Engineer: The target is a cytoplasmic protein, or possibly one domain of it: MEYTSQMTNRLKRIDGQIRGIIHMMEQGEDCRSVVTQMTAARSAMDRALGLVIGKNLESCLRQQIENGEGSAESIINEAVQMLVKSR

The starting minibinder is: SRELRILQEELAGTKEFYALAGEPIEDLANEPDQTSYVKEDYRTVLRIHEALKNHIKLLQRKIAAVKAAM

Here is the predicted structure of the unmutated complex.
Amino acid sequence: MEYTSQMTNRLKRIDGQIRGIIHMMEQGEDCRSVVTQMTAARSAMDRALGLVIGKNLESCLRQQIENGEGSAESIINEAVQMLVKSR
Amino acid sequence: SRELRILQEELAGTKEFYALAGEPIEDLANEPDQTSYVKEDYRTVLRIHEALKNHIKLLQRKIAAVKAAM
């Protein structure tokens, strides 16, 4: 699968977020502040995951339209199951 | 019934994906550098969001039909 620079840039941003969280923990920042930043990083990862799965789903749907194999319904359900299992 | 439970679980997962797929739309629309690459990602997200919406409607119709047959 071809991954875009937008996808990898999201992961680079998340990497910075995680490094920042580690630093906050090392400085003894209060728990509420740390949890808030952890929640933001988790949300950003969920969005990146959705983009990756969505790009794969879009590719599969294009192939189904072009060659008529499979069904859009089953292709979408497989992508949904990939997301559900990842969470 | 097993059929109803399976459809309901599938609907719940599809709604979760629908909500998640919608989150990057604003981020991509607000990207300061609107390259062709960013624009293609935005179009991809919109297509996926629409496909998921239609799948939700399909599952809701299937659930209603199963309930009507019970």
């Amino acid at each position: 699968m071809e991954y875009t620079s937008q996808m990898t840039n999201r992961l680079k941003r998340i990497d910075g977020q995680i490094r920042g969280i580690i630093h906050m923990m090392e400085q003894g920042e209060d728990c509420r502040s740390v949890v808030t930043q952890m929640t933001a990083a988790r949300s950003a990862m969920d969005r990146a995951l959705g983009l990756v799965i969505g790009k794969n789903l879009e590719s599969c749907l294009r192939q189904q339209i072009e060659n008529g194999e499979g069904s859009a319904e089953s292709i979408i359900n497989e992508a949904v199951q990939m997301l559900v299992k990842s969470r | 019934s097993r059929e109803l439970r399976i459809l309901q679980e599938e609907l719940a997962g599809t709604k979760e994906f629908y909500a998640l797929a919608g989150e990057p739309i604003e981020d991509l629309a607000n990207e300061p550098d609107q390259t062709s690459y960013v624009k293609e990602d935005y179009r991809t997200v919109l297509r996926i969001h629409e496909a998921l919406k239609n799948h939700i409607k399909l599952l809701q119709r299937k659930i209603a039909a199963v309930k009507a047959a019970m």

Analyst: Every structure and every effect on binding here is a computational prediction, not a measurement.

Engineer: What happens with Y37E and R47F, both in the binder's second helix?

Analyst: They give a large predicted gain, and this variant becomes the template. Binder Y37 rests against target T4; E37 keeps that contact and hydrogen-bonds to target S5. Binder R47 pairs with target E58 but sits near the positive target R62, whereas F47 lies against both and against target L61. Elsewhere, binder E40 gains a salt bridge to target K55, and binder T44 a hydrogen bond to target E58. New polar bonds and reduced repulsion may both help.

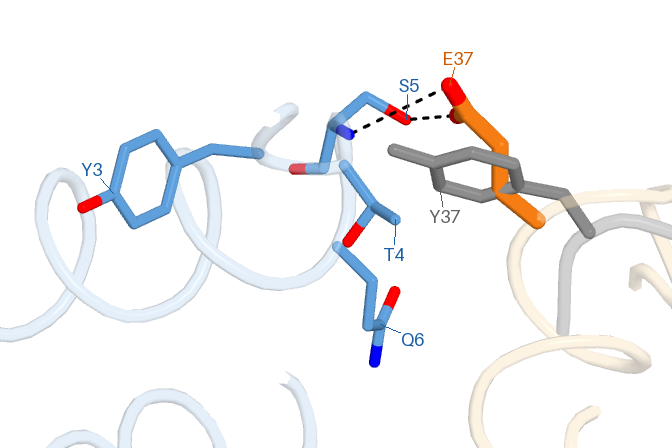
Y37E beside target T4, S5 and Q6, with the old side chain gray, the new one orange and target residues blue. Each close-up shows one of several predicted models, with close polar atoms joined by dashes; the description keeps to bonds found in a majority of the models.

Engineer: How about A51W with K62H, farther along that helix?

Analyst: Predicted binding is much weaker. Binder A51 only grazes target L61 and I76, while binder K62 forms a salt bridge with target E73. The variant cannot be placed reliably, so its contacts are unknown. Tryptophan may be too large for the space around alanine.

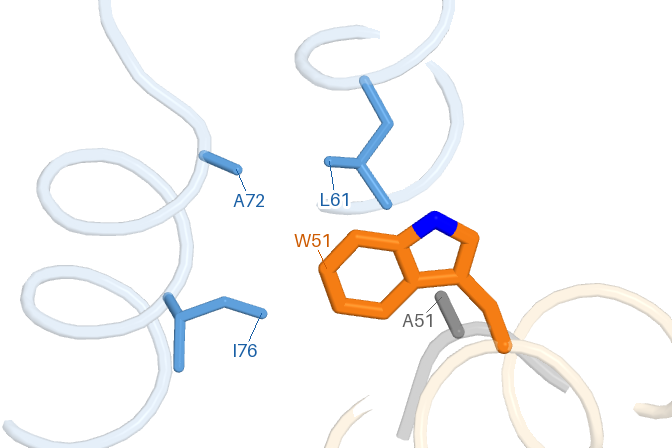
A51W near target L61, A72 and I76.

Engineer: And P24T in the first helix, with L52S in the second?

Analyst: That pair is a large predicted loss. Binder position 24 trades a faint contact with target R10 for one with target R47. Binder L52 brushes target L57, I76 and V80, but serine makes no lasting contact. Despite new salt bridges elsewhere, binder F17 and F47 lose some packing. Leucine may help support the binder's helices beside this nonpolar patch, though neither swap is isolated.

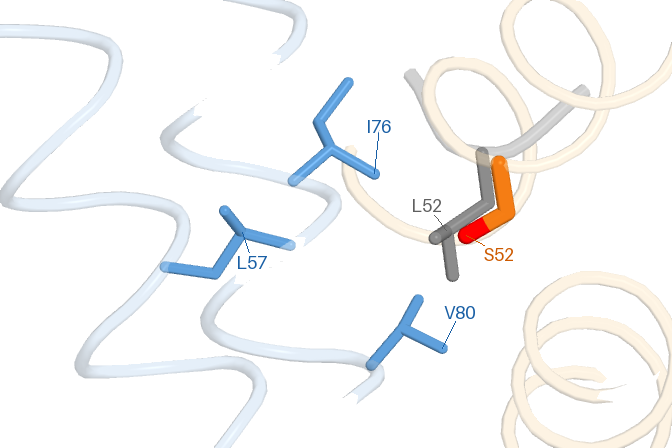
L52S with target L57, I76 and V80.

Engineer: What do F47W and L52Q do together?

Analyst: The variant is predicted to bind far more weakly. No dependable pose shows what replaces the contacts of binder F47 with target E58, L61 and R62, or the light nonpolar contacts of binder L52. An oversized ring, a polar residue at 52, or both could be responsible.

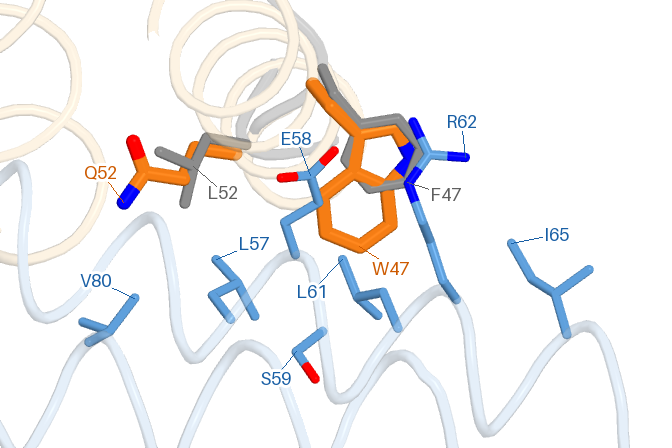
F47W and L52Q laid onto the template's pose, near target L57, E58, L61, R62 and V80.

Engineer: What about R43M and H55N in the second helix?

Analyst: They are predicted to weaken binding. Neither residue at binder position 43 steadily touches the target. Binder H55 lies against target E73 and I76, and the smaller asparagine keeps only I76, so reduced coverage there is a plausible cause.

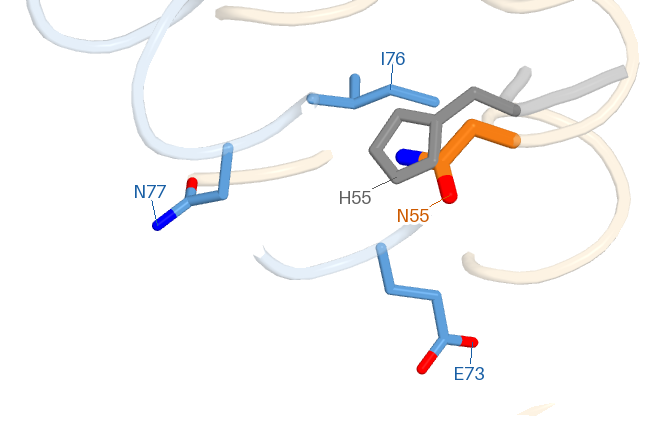
H55N beside target E73, I76 and N77.

Engineer: How does F47W fare with E16Y in the first helix?

Analyst: The combination is predicted to be strongly deleterious. Binder E16 forms a salt bridge with target R87; tyrosine lies against target L83 and R87 without that charge pairing. Binder W47 keeps phenylalanine's contacts with target E58 and L61 but loses R62. Both variants with tryptophan here fare badly, which suggests the larger ring fits poorly, though each carries a second swap.

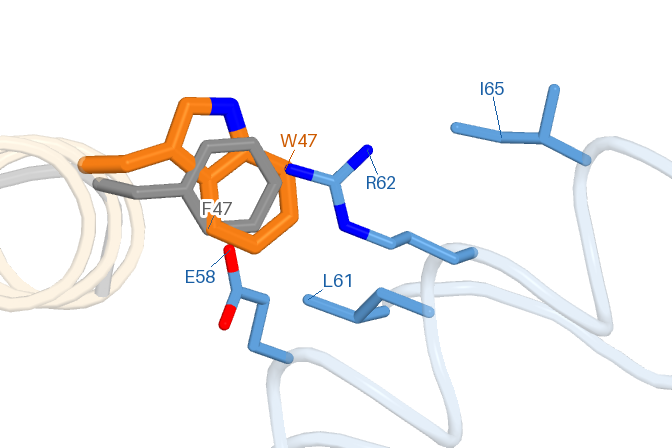
F47W among target E58, L61, R62 and I65.

Engineer: Suppose the swaps are E23D and D41H, one in each helix.

Analyst: They are predicted to be neutral, and the template stays. Binder D23 preserves the salt bridge to target R47. Binder H41 gives up aspartate's bridge to target K55, but stays against target Q6 and L51 and adds a hydrogen bond to Q6. That bond may offset the loss, although binder E16 and E37 also shed contacts.

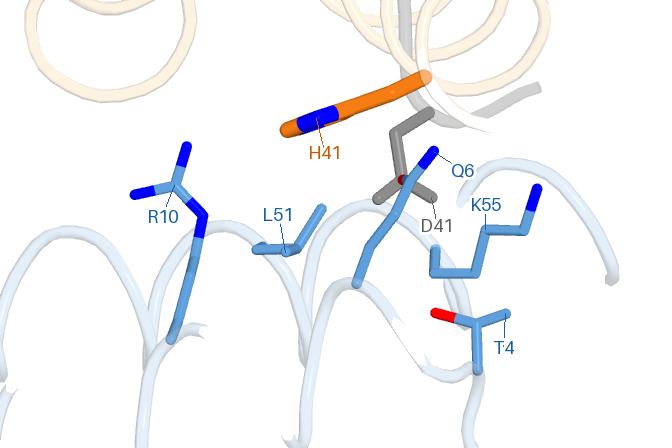
D41H near target Q6, L51 and K55.

Engineer: What comes of E37Q and H49R in the second helix?

Analyst: Predicted binding is about the same. Binder Q37 loses glutamate's hydrogen bonds to target S5 and only skims target T4, S5 and Q6. Binder position 49 has no lasting contact either way. Those hydrogen bonds therefore seem dispensable, and are unlikely to explain the first variant's predicted gain by themselves.

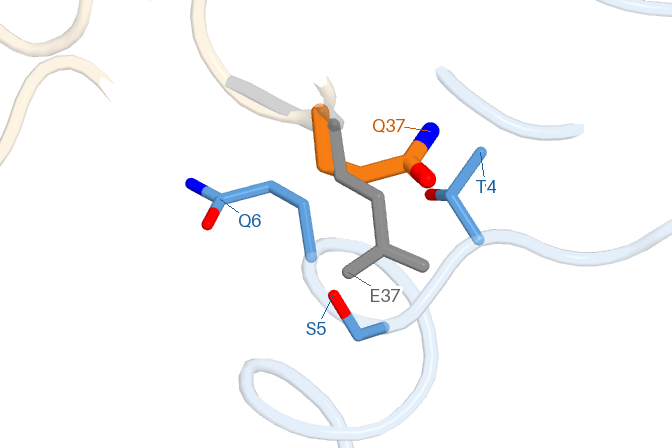
E37Q next to target T4, S5 and Q6.

Engineer: And P24I with I48V?

Analyst: This variant is predicted to bind more tightly and becomes the template, carrying Y37E and R47F along. Where binder P24 hardly reaches target R10, isoleucine settles against target R47, G50 and L51. In the second helix, binder V48 keeps the contacts that I48 makes with target G54, L57 and E58. Binder D27 and E31 gain salt bridges to target R10 and R13 respectively, while binder E40 loses its bridge to target K55. Replacing proline may both steady the first helix and add nonpolar contact, but the two swaps' contributions cannot be separated.

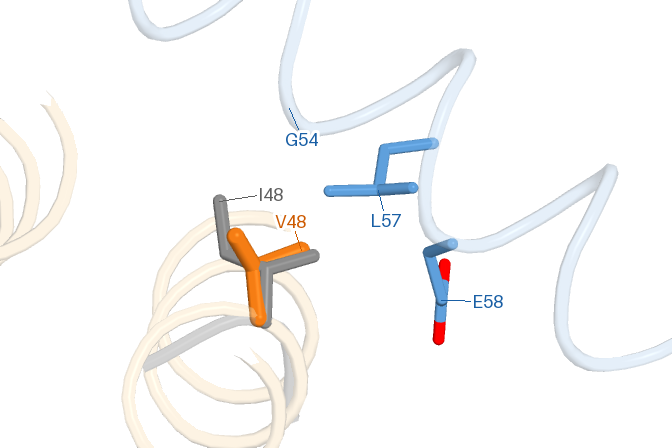
I48V facing target G54, L57 and E58.

Engineer: On that template, what do E23K and T35N do?

Analyst: They leave predicted binding essentially unchanged. Binder E23 now rests against target R47 without a salt bridge, and lysine keeps only a glancing contact. Binder position 35, in a loop, has no steady partner before or after. With no bridge to break, the charge reversal may cost little.

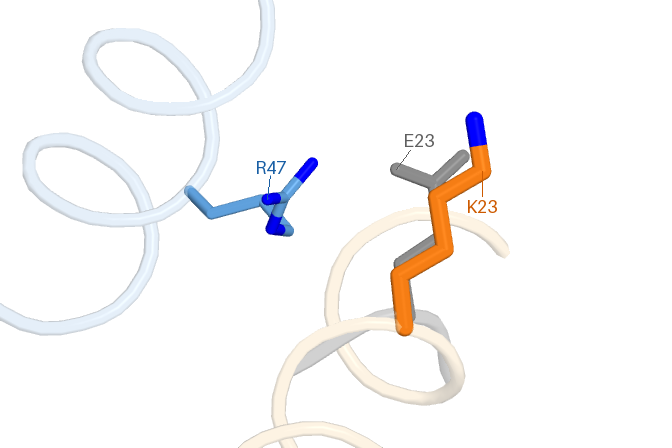
E23K beside target R47.

Engineer: How about E10D in the first helix, with V48A?

Analyst: The result is a predicted loss. The shorter binder D10 leaves target N77 and only grazes target Q81. Binder A48 just brushes target G54 and L57, where valine sits snugly against both and E58. New hydrogen bonds elsewhere apparently do not compensate. One or both side chains may now be too short to meet the surface.

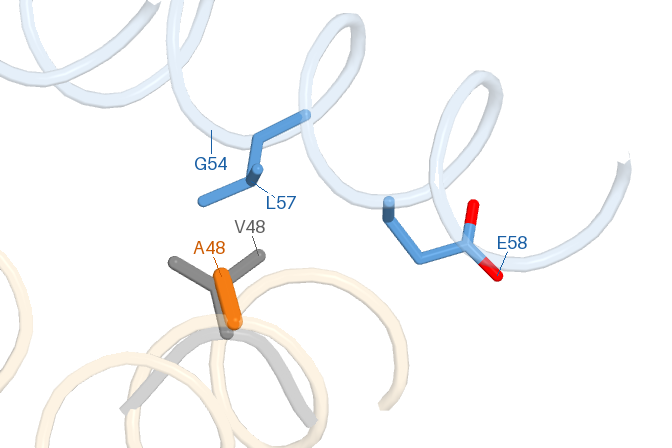
V48A with target G54, L57 and E58.

Engineer: What if the swaps are E31Q and K62V?

Analyst: They are predicted to be neutral. Binder E31, in the loop, loses its salt bridge to target R13, and binder K62 loses its bridge to target E73. Neither replacement holds a contact. Exposed charge pairs compete with water and often contribute little, which may be the case here.

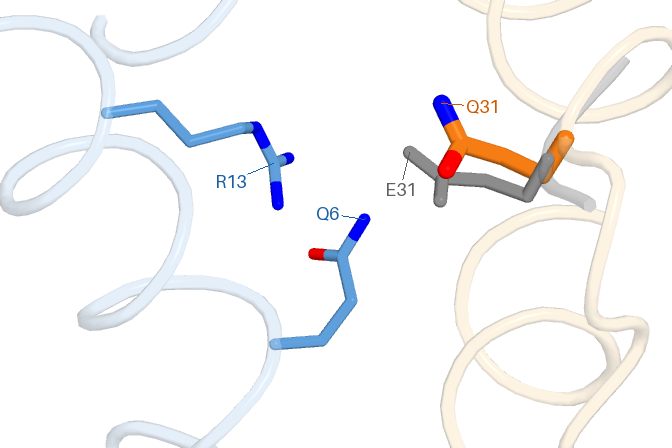
E31Q near target Q6 and R13.

Engineer: And L28V in the first helix, with K62T?

Analyst: Again, predicted binding holds level. Leucine and valine at binder position 28 both merely skim target R10, and threonine drops the bridge to target E73. Two variants now tolerate losing that bridge, which points to A51W as the likelier cause of the earlier predicted loss with K62H.

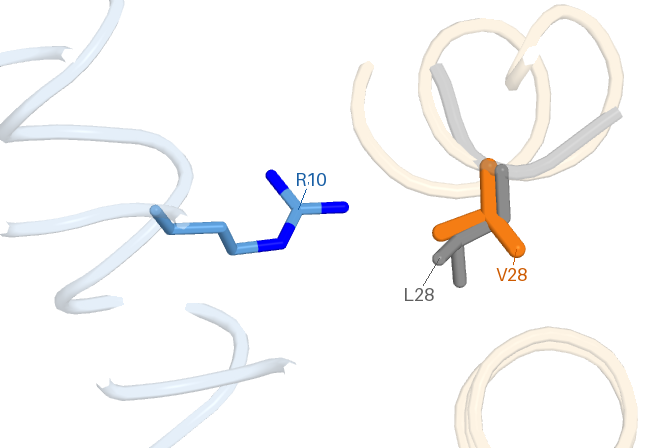
L28V beside target R10.

Engineer: What happens when E16Y is paired with F47R?

Analyst: There is no clear predicted gain or loss, so the template keeps E16 and F47. Binder Y16 again exchanges a salt bridge for packing against target L83 and R87. Binder R47 recovers its bridge to target E58, along with its closeness to the like-charged target R62. The tolerance of tyrosine here casts more suspicion on F47W in the earlier pairing. It also means phenylalanine cannot simply be credited with the first predicted gain. The template has changed since then, and the contacts do not settle the matter.

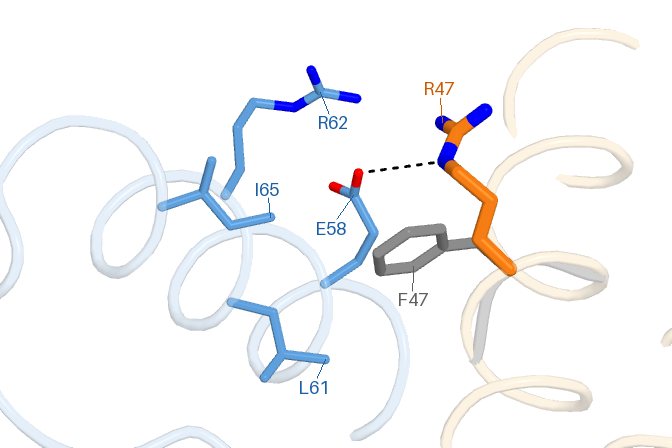
F47R among target E58, L61, R62 and I65.

Engineer: How about G13L in the first helix, with F47Y?

Analyst: That variant is predicted to bind more weakly. Binder G13 is only just in reach of target V80 and V84, and leucine presses against V84. Binder Y47 keeps the same target partners as phenylalanine, while binder E10 comes away from target N77. Bulk at 13 might nudge the helix, or tyrosine's hydroxyl might be poorly accommodated; the contacts give no clear answer.

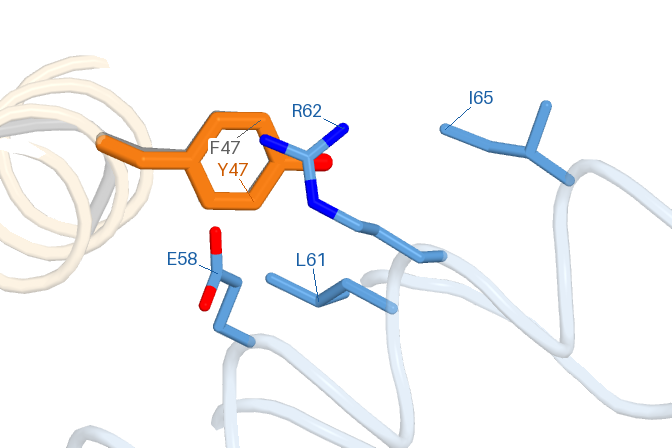
F47Y next to target E58, L61, R62 and I65.

Engineer: What do L20F and A51L do, one in each helix?

Analyst: They are predicted to be deleterious. Binder F20 keeps leucine's contacts with target D46 and L83 but trades target R47 for G50. Binder L51 reaches target L57, L61 and I76 more fully than alanine does. Meanwhile, binder I24 loses target L51, and the salt bridges around target R10 and R13 rearrange or break. The larger side chains may gain local contact by displacing the rest of the binder.

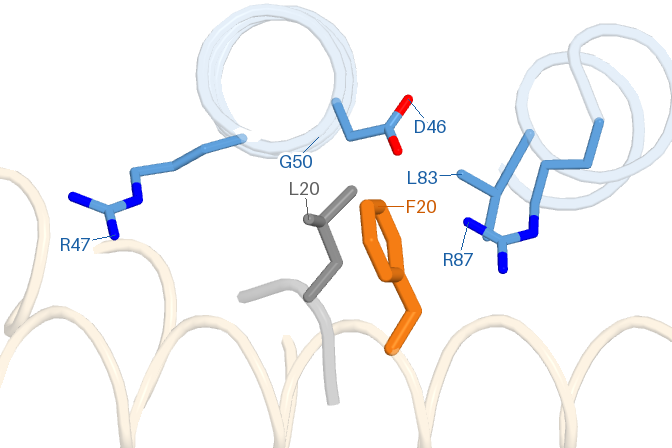
L20F near target D46, R47, G50 and L83.

Engineer: And E16K with L20H?

Analyst: Predicted binding is weaker. Binder K16 cannot pair with the positive target R87 as glutamate does, and only brushes target L83. Binder H20 hydrogen-bonds to the backbone of target D46 but loses leucine's contacts with target R47 and L83. Since tyrosine at 16 can be tolerated, the missing bridge alone seems an incomplete explanation. The reversed charge or the lost packing at 20 may matter more.

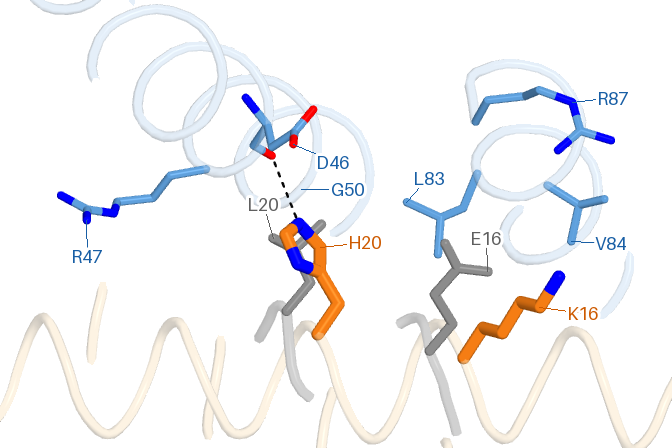
L20H and E16K beside target D46, R47, L83 and R87.

Engineer: Suppose the swaps are I24Y and A51V.

Analyst: They bring a large predicted loss. Binder Y24 hydrogen-bonds to the backbone of target D46 and R47 but lacks isoleucine's contact with target L51. Binder V51 sits more firmly against target L61 and I76 than alanine. Elsewhere, binder L20 comes off target D46 and R47, and binder D27 loses its bridge to target R10. Crowding at either site is plausible. Every enlargement of binder A51 accompanies a predicted loss, though always with another swap.

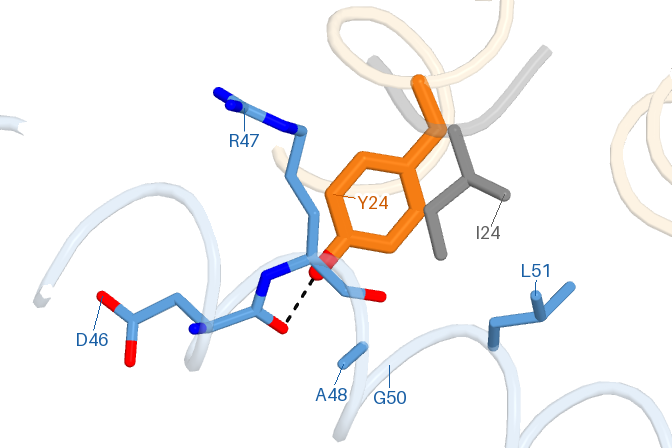
I24Y facing target D46, R47, G50 and L51.

Engineer: What about G13L with F17L, a turn apart in the first helix?

Analyst: The pair is predicted to weaken binding greatly. Binder L13 turns glycine's faint contacts with target V80 and V84 into close ones. Binder L17 still meets target I53, A79, V80 and L83, but may fill that nonpolar patch less well than the ring. Binder L20 loses target L83, and binder D27 and E31 lose their bridges to target R10 and R13, suggesting a shifted helix. Both variants with G13L fare worse, so F17L cannot take all the blame.

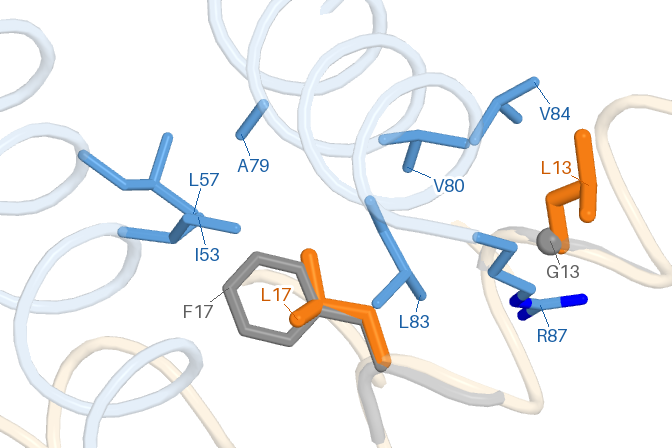
F17L and G13L near target I53, A79, V80, L83 and V84.

Engineer: Which design comes out best overall?

Analyst: The template with P24I, Y37E, R47F and I48V, which is predicted to bind far more tightly than the start and has a confidently modelled interface: SRELRILQEELAGTKEFYALAGEIIEDLANEPDQTSEVKEDYRTVLFVHEALKNHIKLLQRKIAAVKAAM

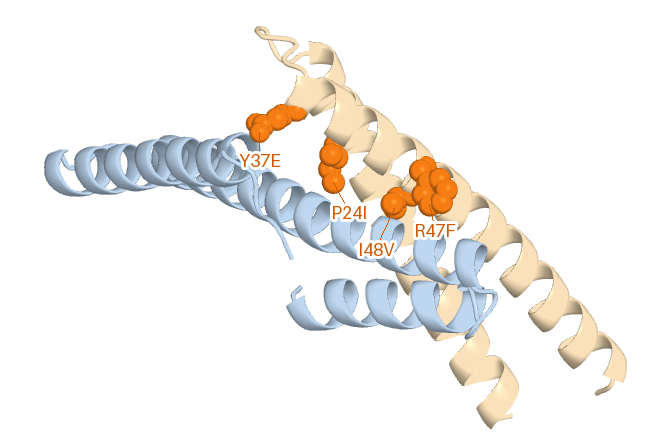
The whole final complex, with the target pale blue, the binder pale orange and the side chains that differ from the start as orange spheres.

Engineer: So what does this target want from a binder?

Analyst: The predictions favor two helices with closely fitted nonpolar side chains, although paired swaps make each single preference an inference. On the first helix, binder F17 covers target I53, A79, V80 and L83, while the aliphatic L20 and I24 meet the surface around target D46, R47, G50 and L51. On the second, binder V48 fits against target G54, L57 and E58, and binder H55 against target E73 and I76. Phenylalanine suits binder position 47, beside target L61, and arginine can be tolerated there.

Acidic binder residues complement target R10, R13, R47, K55 and R87, but the polar contacts at binder positions 31, 37, 41 and 62 appear replaceable. The predictions favor keeping binder positions 13 and 51 small and 52 nonpolar. They lean against tryptophan or tyrosine at 47, rings at 20 or 24, a positive charge at 16, and shrinking E10, F17, V48 or H55. Extra contacts offer no predicted gain in these variants when the existing packing is pushed out of place.